The target was a universal stress protein from Bacilli.

Target sequence: MSCQYEKILVAIDGSAESELAFEKAVNVAKRNDAALLLTHVIDTRALQSVATFDASVYEKLEREAHDVLNELEEKARAAGLEKVTQIVEFGNPKSLLAIDIPDREGADLIMLGATGLNAFERLLVGSSSEYILRNAKIDILVVRDKEKIL

Starting nanobody sequence: QVQLQESGGGLVQAGGSLRLSCTTSGFISSINKLSWFRQAPGEEREFVGAIYVSIDVAYYADSVKGRFTISRDNAKNTFYLQMNSLKTEDTAVYYCAARGKEITGHVYDEKGLYWGQGTQVTVSS

Co-folded model of the target and the binder:
């Protein structure tokens, strides 16, 4: 198998599944000598009414997102990965993660976690993950929590 | 790399208006946030306001809310600070600063900003 990936986007949303995706992405990036983009999209579709009264809420959300990504960047560098950067962006996670950010940054792999499901409440992989799978133009790796599949 | 150049400063009487420009060397689409700061002689640098480029949302320090407005012209790669109802305490050197969309480490604070050289605004009574 040839080492083909040069730039990997991993989608981080704070879930256990996205943390598993991060751990795997570090290993995939190391095997491919690839850059790793730690990416989080702050969904603005629910924020508009709140932000009308206090637009500084955007600064607080951005800072909190970067705090999380800083911890992950430190972990990736401690694991020996040198090319690690962060992207925090406001907008619609579906289109940003599936199309806009990968196209702009030249990513050639998207890594994301699957939404946890159980047998009785089985739903599609989370709304953003399903959209990404259907609409992205590059390779996708979905990382699953083995315990929840069973 | 982003290079920034402010212009439009000058002398204005209290109650007057002035518009500052901040021209960027790169495309506005590469910028996550553009901020304005000011510094009076002998004082620490003070936040004035900022705009998140992708969502076109601006916010301001309490001291300037309702008087100052941030806007932009994408075709000219330029951001503006419209300053109305100016007061003598608005006298300062005004700086624009930008943060790119892709960053490393703890660069969301002032350490990770690209800075312009500043433009003087003087408000006389």
């Amino acid at each position: 198998m040839s080492c083909q990936y040069e730039k990997i986007l991993v989608a981080i949303d704070g879930s256990a599944e996205s943390e598993l995706a991060f751990e795997k992405a570090v290993n995939v990036a190391k095997r491919n000598d690839a850059a790793l983009l730690l990416t989080h999209v702050i969904d603005t579709r629910a924020l508009q009414s709140v932000a009308t009264f206090d637009a500084s809420v955007y600064e607080k959300l951005e800072r909190e997102a970067h705090d999380v990504l800083n911890e992950l960047e430190e972990k990736a560098r401690a694991a020996g990965l040198e090319k690690v950067t962060q992207i925090v962006e406001f907008g619609n996670p579906k289109s940003l993660l599936a199309i806009d950010i990968p196209d702009r940054e030249g990513a050639d792999l998207i890594m994301l976690g699957a939404t946890g499901l159980n047998a009785f409440e089985r739903l599609l992989v989370g709304s953003s993950s399903e959209y990404i799978l259907r609409n992205a133009k590059i390779d996708i790796l979905v990382v699953r929590d083995k315990e929840k599949i069973l | 790399q982003v290079q920034l150049q402010e212009s439009g400063g000058g002398l204005v009487q209290a109650g007057g208006s002035l518009r500052l420009s901040c021209t960027t060397s790169g495309f506005i689409s590469s910028i996550n946030k553009l901020s304005w700061f000011r510094q009076a002689p002998g004082e620490e640098r003070e936040f004035v306001g900022a705009i998140y480029v992708s969502i076109d949302v601006a916010y301001y320090a309490d001291s300037v809310k309702g008087r100052f407005t941030i806007s932009r012209d994408n075709a000219k790669n330029t951001f503006y600070l419209q300053m109305n109802s100016l007061k003598t305490e608005d006298t300062a050197v005004y700086y624009c600063a930008a943060r790119g969309k892709e960053i490393t480490g703890h660069v969301y604070d002032e350490k990770g900003l690209y800075w312009g050289q500043g433009t003087q605004v003087t408000v006389s009574s």

All structures and binding effects here, however plausible, were computed rather than measured.

The first round changed binder Ile55 to Leu and Ile103 to Ser (numbering each chain sequentially), and the prediction was a steep fall in binding. Ile55 in CDR2 had rested against target Tyr58 and Phe90, while Ile103 in CDR3 had touched target His66 and paired backbones with Gln86. The variant had no reliable pose, so neither mutation could be singled out.

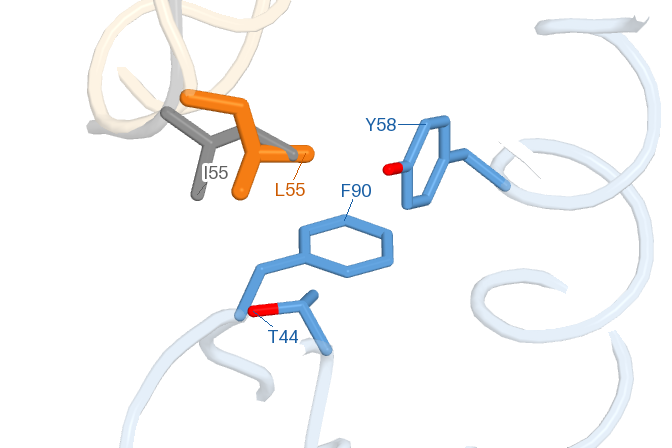
Ile55 to Leu beside target Thr44, Tyr58 and Phe90, with the old side chain gray, the new one orange and target residues blue. Each close-up shows one of several predicted models, with close polar atoms joined by dashes; the text counts only contacts that most of the models share.

The starting binder was next altered by Gly100 to Leu and His106 to Glu. Its predicted grip tightened, and both mutations were kept. Neither new residue made steady contact, and hydrogen bonds from binder His106 to target Asn70 and binder Tyr108 to target Asp67 disappeared. However, binder Glu102 gained a salt bridge to target Lys7 and contact with Leu37, suggesting an indirect benefit through the loop.

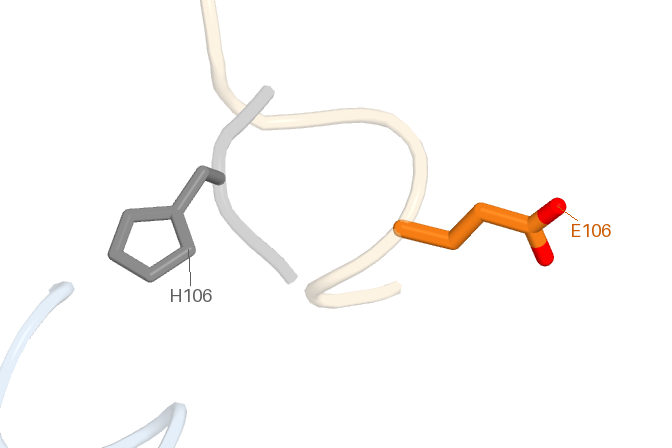
His106 to Glu, with the old binder overlaid on the new pose and no target residue near enough to draw.

With Lys33 to His and Glu102 to Ile, predicted affinity sank below that of the best design so far. Ile102 lost the glutamate's contacts, including its bonds to target Lys7 and Thr85. Binder Lys33 had only grazed target Glu59, whereas His33 lay against Thr44 and Leu47 in a different pose.

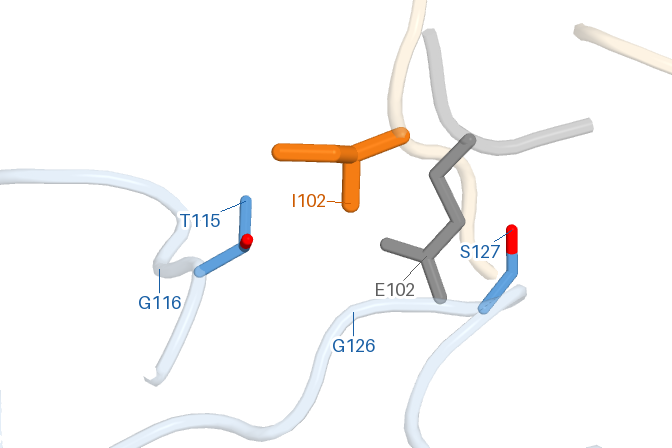
Glu102 to Ile near target Thr115, Gly116, Gly126 and Ser127, with the old binder overlaid on the new pose.

In this binder, Lys33 to Arg with Ile55 to Trp sharply reduced modelled binding. No dependable pose emerged. Since Lys33 had hardly met the target, the likelier cause was tryptophan fitting poorly where isoleucine had met target Tyr58 and Phe90.

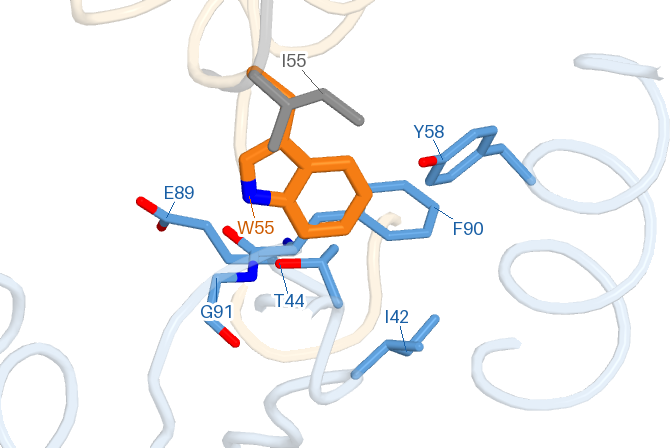
Ile55 to Trp, overlaid on the earlier pose near target Tyr58 and Phe90.

The variant carrying Gly105 to His and Tyr108 to Lys was expected to bind far less avidly than the best design so far. Binder position 105 traded a backbone hydrogen bond with target Glu73 for contact with Arg77. Binder Tyr108 had lain against target Arg63 and His66, but lysine merely brushed Glu73. Binder Glu102 also lost its bonds to target Lys7 and Thr85, and new bonds to target Val88 and Glu62 evidently did not compensate.

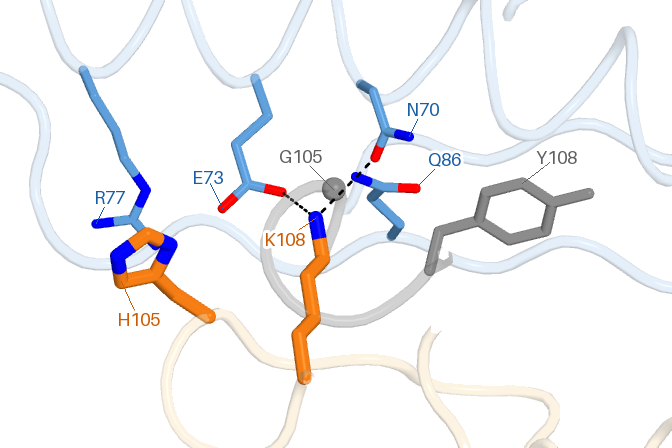
Gly105 to His and Tyr108 to Lys near target Asn70, Glu73, Arg77 and Gln86, with the old binder overlaid on the new pose.

Leu34 to Ile with Asp109 to Gly, set against the best design so far, was predicted to be better and was carried forward. Neither binder position touched the target steadily before or after, so the contacts did not explain the gain.

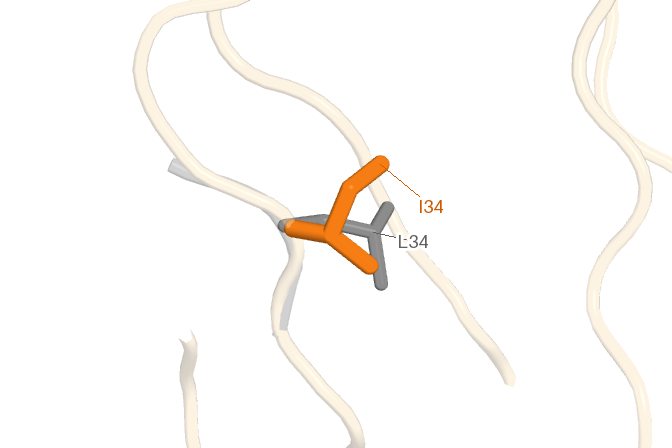
Leu34 to Ile, with no target residue near enough to draw.

For Glu102 to Asn and Val107 to Glu, the computed call was that binding went up, and both were retained. Binder Glu102 had bridged to target Lys7 but sat near the similarly charged Glu105. Neutral asparagine gave up that bridge and hydrogen-bonded to target Glu105 as well as Thr85, plausibly replacing repulsion with attraction. Binder Tyr108 also gained contact with target Glu62. Position 107 made no steady contact, though its mutation may have contributed.

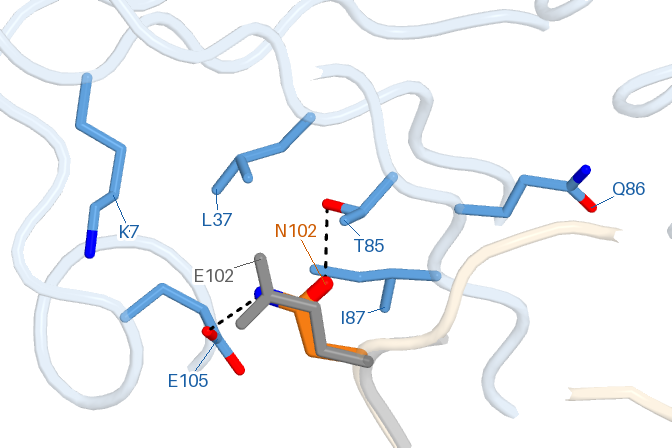
Glu102 to Asn among target Lys7, Thr85, Ile87 and Glu105.

The binder then received Ile28 to Thr and Gly105 to Ser. Its modelled grip stayed much as it was, and neither mutation was kept. Serine preserved the backbone hydrogen bond to target Glu73, added another bond to it and touched Asn70, while position 28 remained out of contact. Extra contacts thus brought no clear gain.

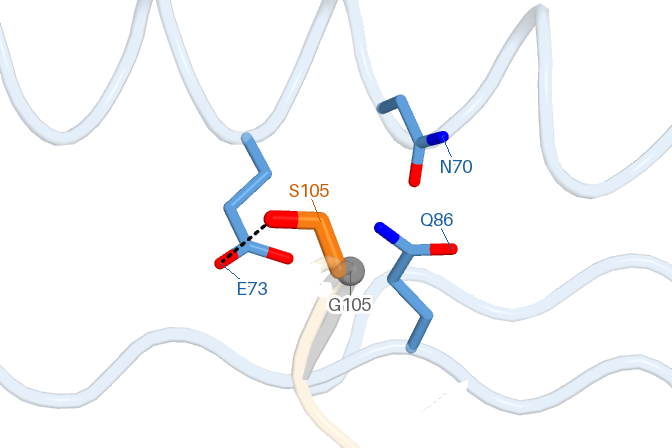
Gly105 to Ser beside target Asn70, Glu73 and Gln86.

With Lys33 to Tyr and Ile55 to Leu, predicted affinity fell far below that of the best design so far. The pose changed: binder Tyr33 engaged target Asp43, Ala46 and Leu47, while binder Leu55 left target Tyr58 and Phe90 for His40, Glu64, Ala65 and Val68. Both Leu55 variants had now fared badly, hinting that isoleucine's branching near the backbone mattered, although neither tested it alone.

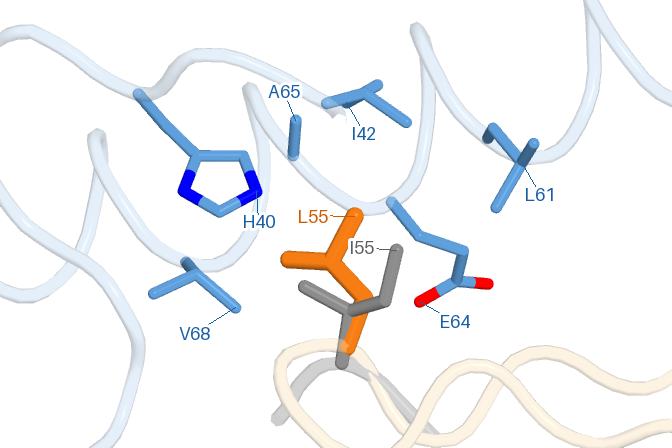
Ile55 to Leu near target His40, Glu64, Ala65 and Val68, with the old binder overlaid on the new pose.

Asp56 to Gly with Asn102 to Arg did not appreciably alter predicted binding and was set aside. Binder Arg102 formed a salt bridge with target Glu105, but lost the hydrogen bond to Thr85 and approached the positive Lys7. These effects may have cancelled. Binder position 56 had no steady contact either way.

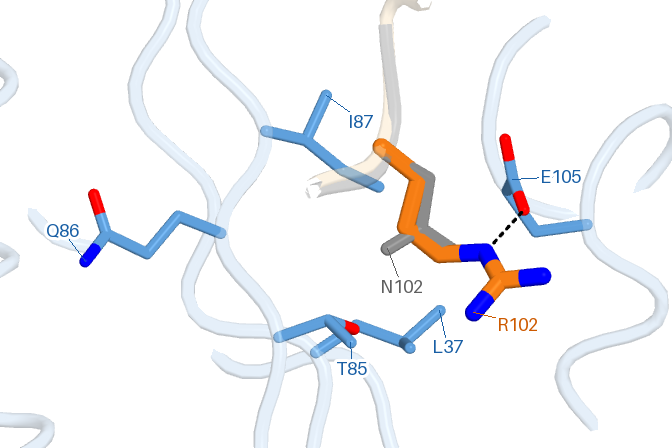
Asn102 to Arg beside target Thr85, Ile87 and Glu105.

The Asn32 to Arg and Tyr52 to Val variant was expected to bind less avidly than the best design so far. Binder Tyr52 had spanned target Tyr58, Glu59, Glu62 and Phe90, hydrogen-bonding to Glu62; the smaller valine reached only Phe90. Binder Arg32 replaced asparagine's hydrogen bond to target Glu62 with a salt bridge and bonded to His66 and Val88. Meanwhile, binder Arg99 lost its own bridge to Glu62, perhaps through competition.

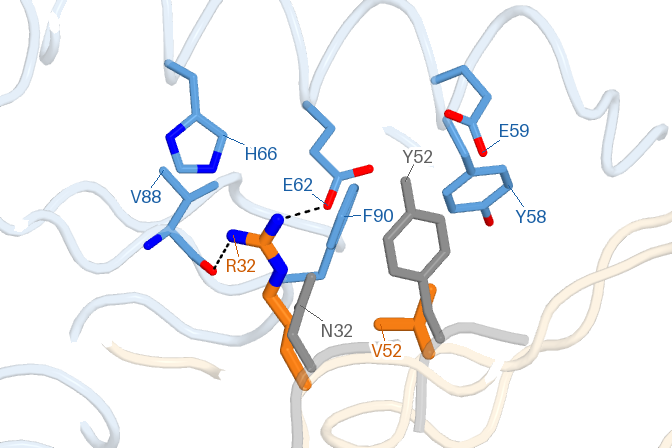
Asn32 to Arg and Tyr52 to Val among target Tyr58, Glu62, His66, Val88 and Phe90.

Tyr52 to Asp with Tyr59 to Asn, compared with the best design so far, came out far worse in prediction. Binder Tyr59 had covered target Ala55, Ser56 and Glu59. No convincing pose remained, possibly because two broad rings were lost and a negative charge was introduced facing target Glu59 and Glu62.

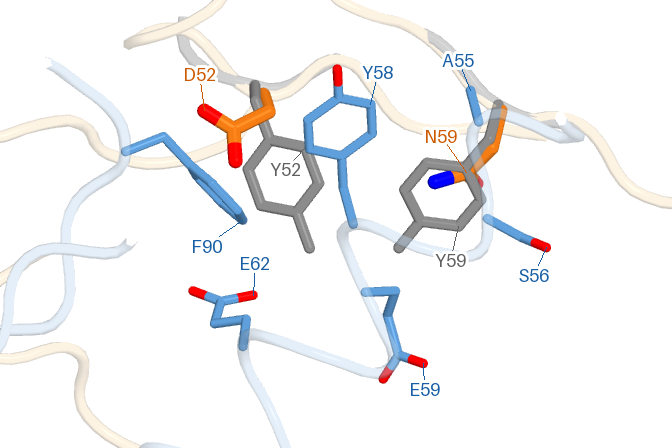
Tyr52 to Asp and Tyr59 to Asn, overlaid on the earlier pose near target Ala55, Tyr58, Glu59 and Glu62.

The forecast for Tyr52 to His and Lys101 to Gln was that binding went sharply down. Again, the binder could not be placed reliably. Its Lys101 had touched target Arg104 and formed a salt bridge with Glu89, which neutral glutamine could not reproduce. Histidine, though aromatic, may also have lacked tyrosine's reach.

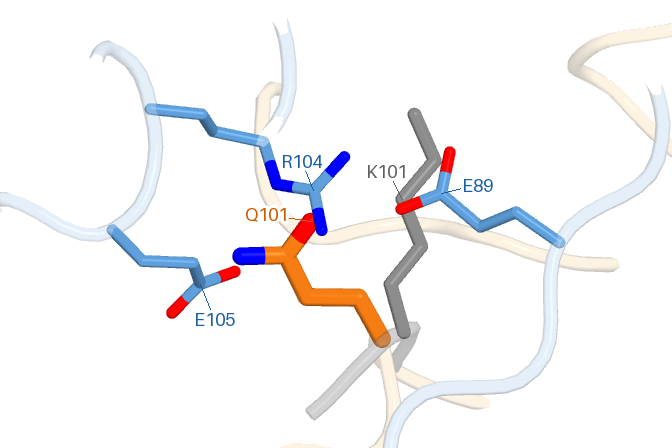
Lys101 to Gln, overlaid on the earlier pose near target Glu89, Arg104 and Glu105.

Another round changed Arg99 to Tyr and Tyr108 to His. The binder's predicted grip loosened. Tyr99 made no steady contact in place of arginine's salt bridge to target Glu62. Binder His108 still touched target His66 but lost tyrosine's contacts with Glu62 and Arg63, including a hydrogen bond to the latter's backbone. Either loss could have mattered.

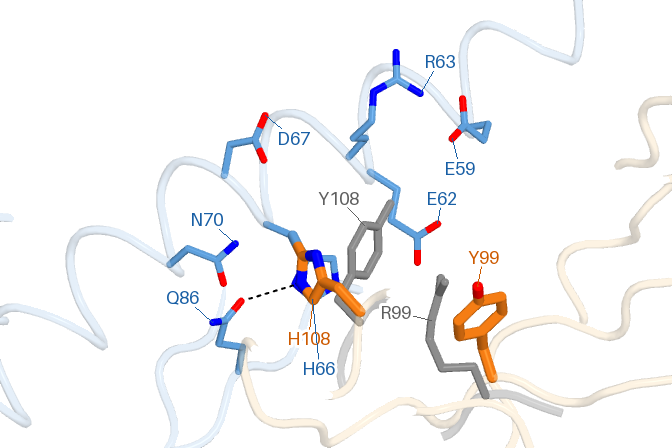
Arg99 to Tyr and Tyr108 to His near target Glu62, Arg63 and His66.

With Ser29 to Asp and Asn102 to Thr, computed affinity stayed about level with the best design so far, which remained in place. Like asparagine, the small, polar threonine hydrogen-bonded to target Glu105, though it only rested against Thr85. Binder position 29 skimmed target Arg104 in both forms.

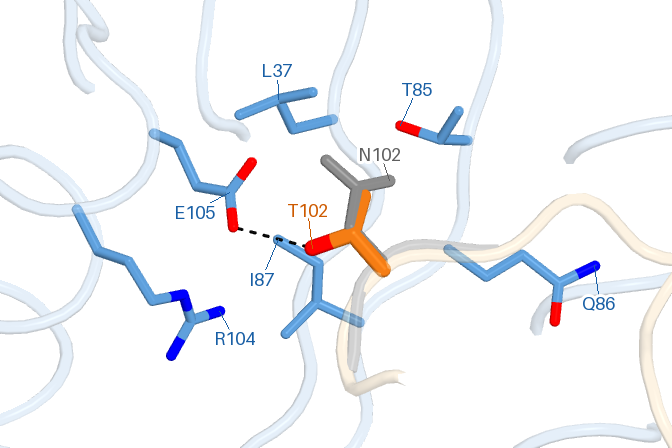
Asn102 to Thr beside target Thr85, Ile87 and Glu105.

In this binder, Ser30 to Arg with Lys33 to Arg left predicted binding essentially unchanged and was not adopted. Position 30 stayed out of contact, and position 33 just grazed target Glu59 instead of Glu62. This tolerance of Arg33 pointed toward Trp55 as the trouble in their earlier pairing, although the surrounding sequence differed.

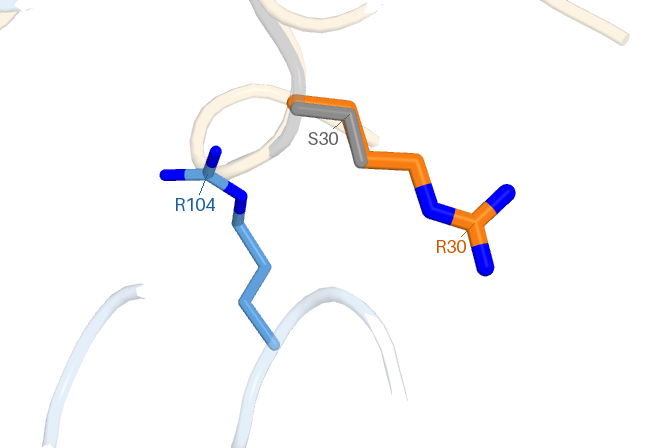
Ser30 to Arg near target Arg104.

The best design overall combined Leu34 to Ile, Gly100 to Leu, Glu102 to Asn, His106 to Glu, Val107 to Glu and Asp109 to Gly. It was predicted to bind far better than the start, with a confidently modelled interface.

Final sequence: QVQLQESGGGLVQAGGSLRLSCTTSGFISSINKISWFRQAPGEEREFVGAIYVSIDVAYYADSVKGRFTISRDNAKNTFYLQMNSLKTEDTAVYYCAARLKNITGEEYGEKGLYWGQGTQVTVSS

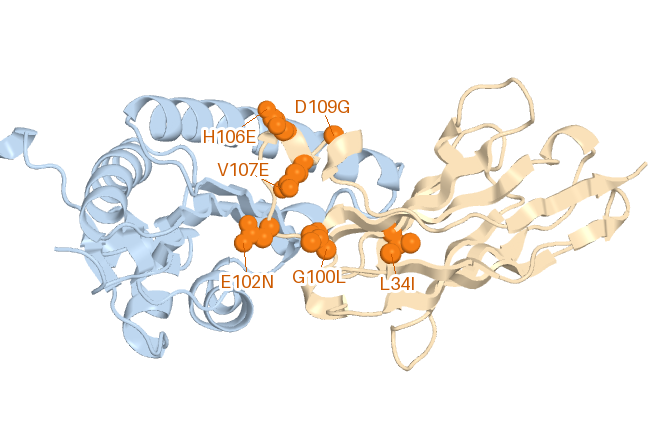
The whole final complex, with the target pale blue, the binder pale orange and side chains differing from the start as orange spheres.

Because mutations came in pairs, preferences at single positions remained inferences. In the binder's CDR2, the predictions favored Tyr52 and Ile55 against target Tyr58 and Phe90, with binder Val57 and Tyr59 extending the packing along the target helix. Target Glu62 was served by hydrogen bonds from binder Asn32 and Tyr52 and by the positive charge of Arg99.

Elsewhere in CDR3, they favored positive Lys101 facing target Glu89, hydrophobic Ile103 and aromatic Tyr108 against target His66, and backbone bonds from binder 103 and a small residue at 105 to target Gln86 and Glu73, respectively. Binder position 102 suited a hydrogen-bond donor for target Glu105, with Asn, Thr and Arg faring similarly. The predictions argued against shrinking the interface tyrosines, reshaping Ile55, removing the positive charges at 99 and 101, or placing a ring at 33, which both times accompanied a different pose and weaker modelled binding.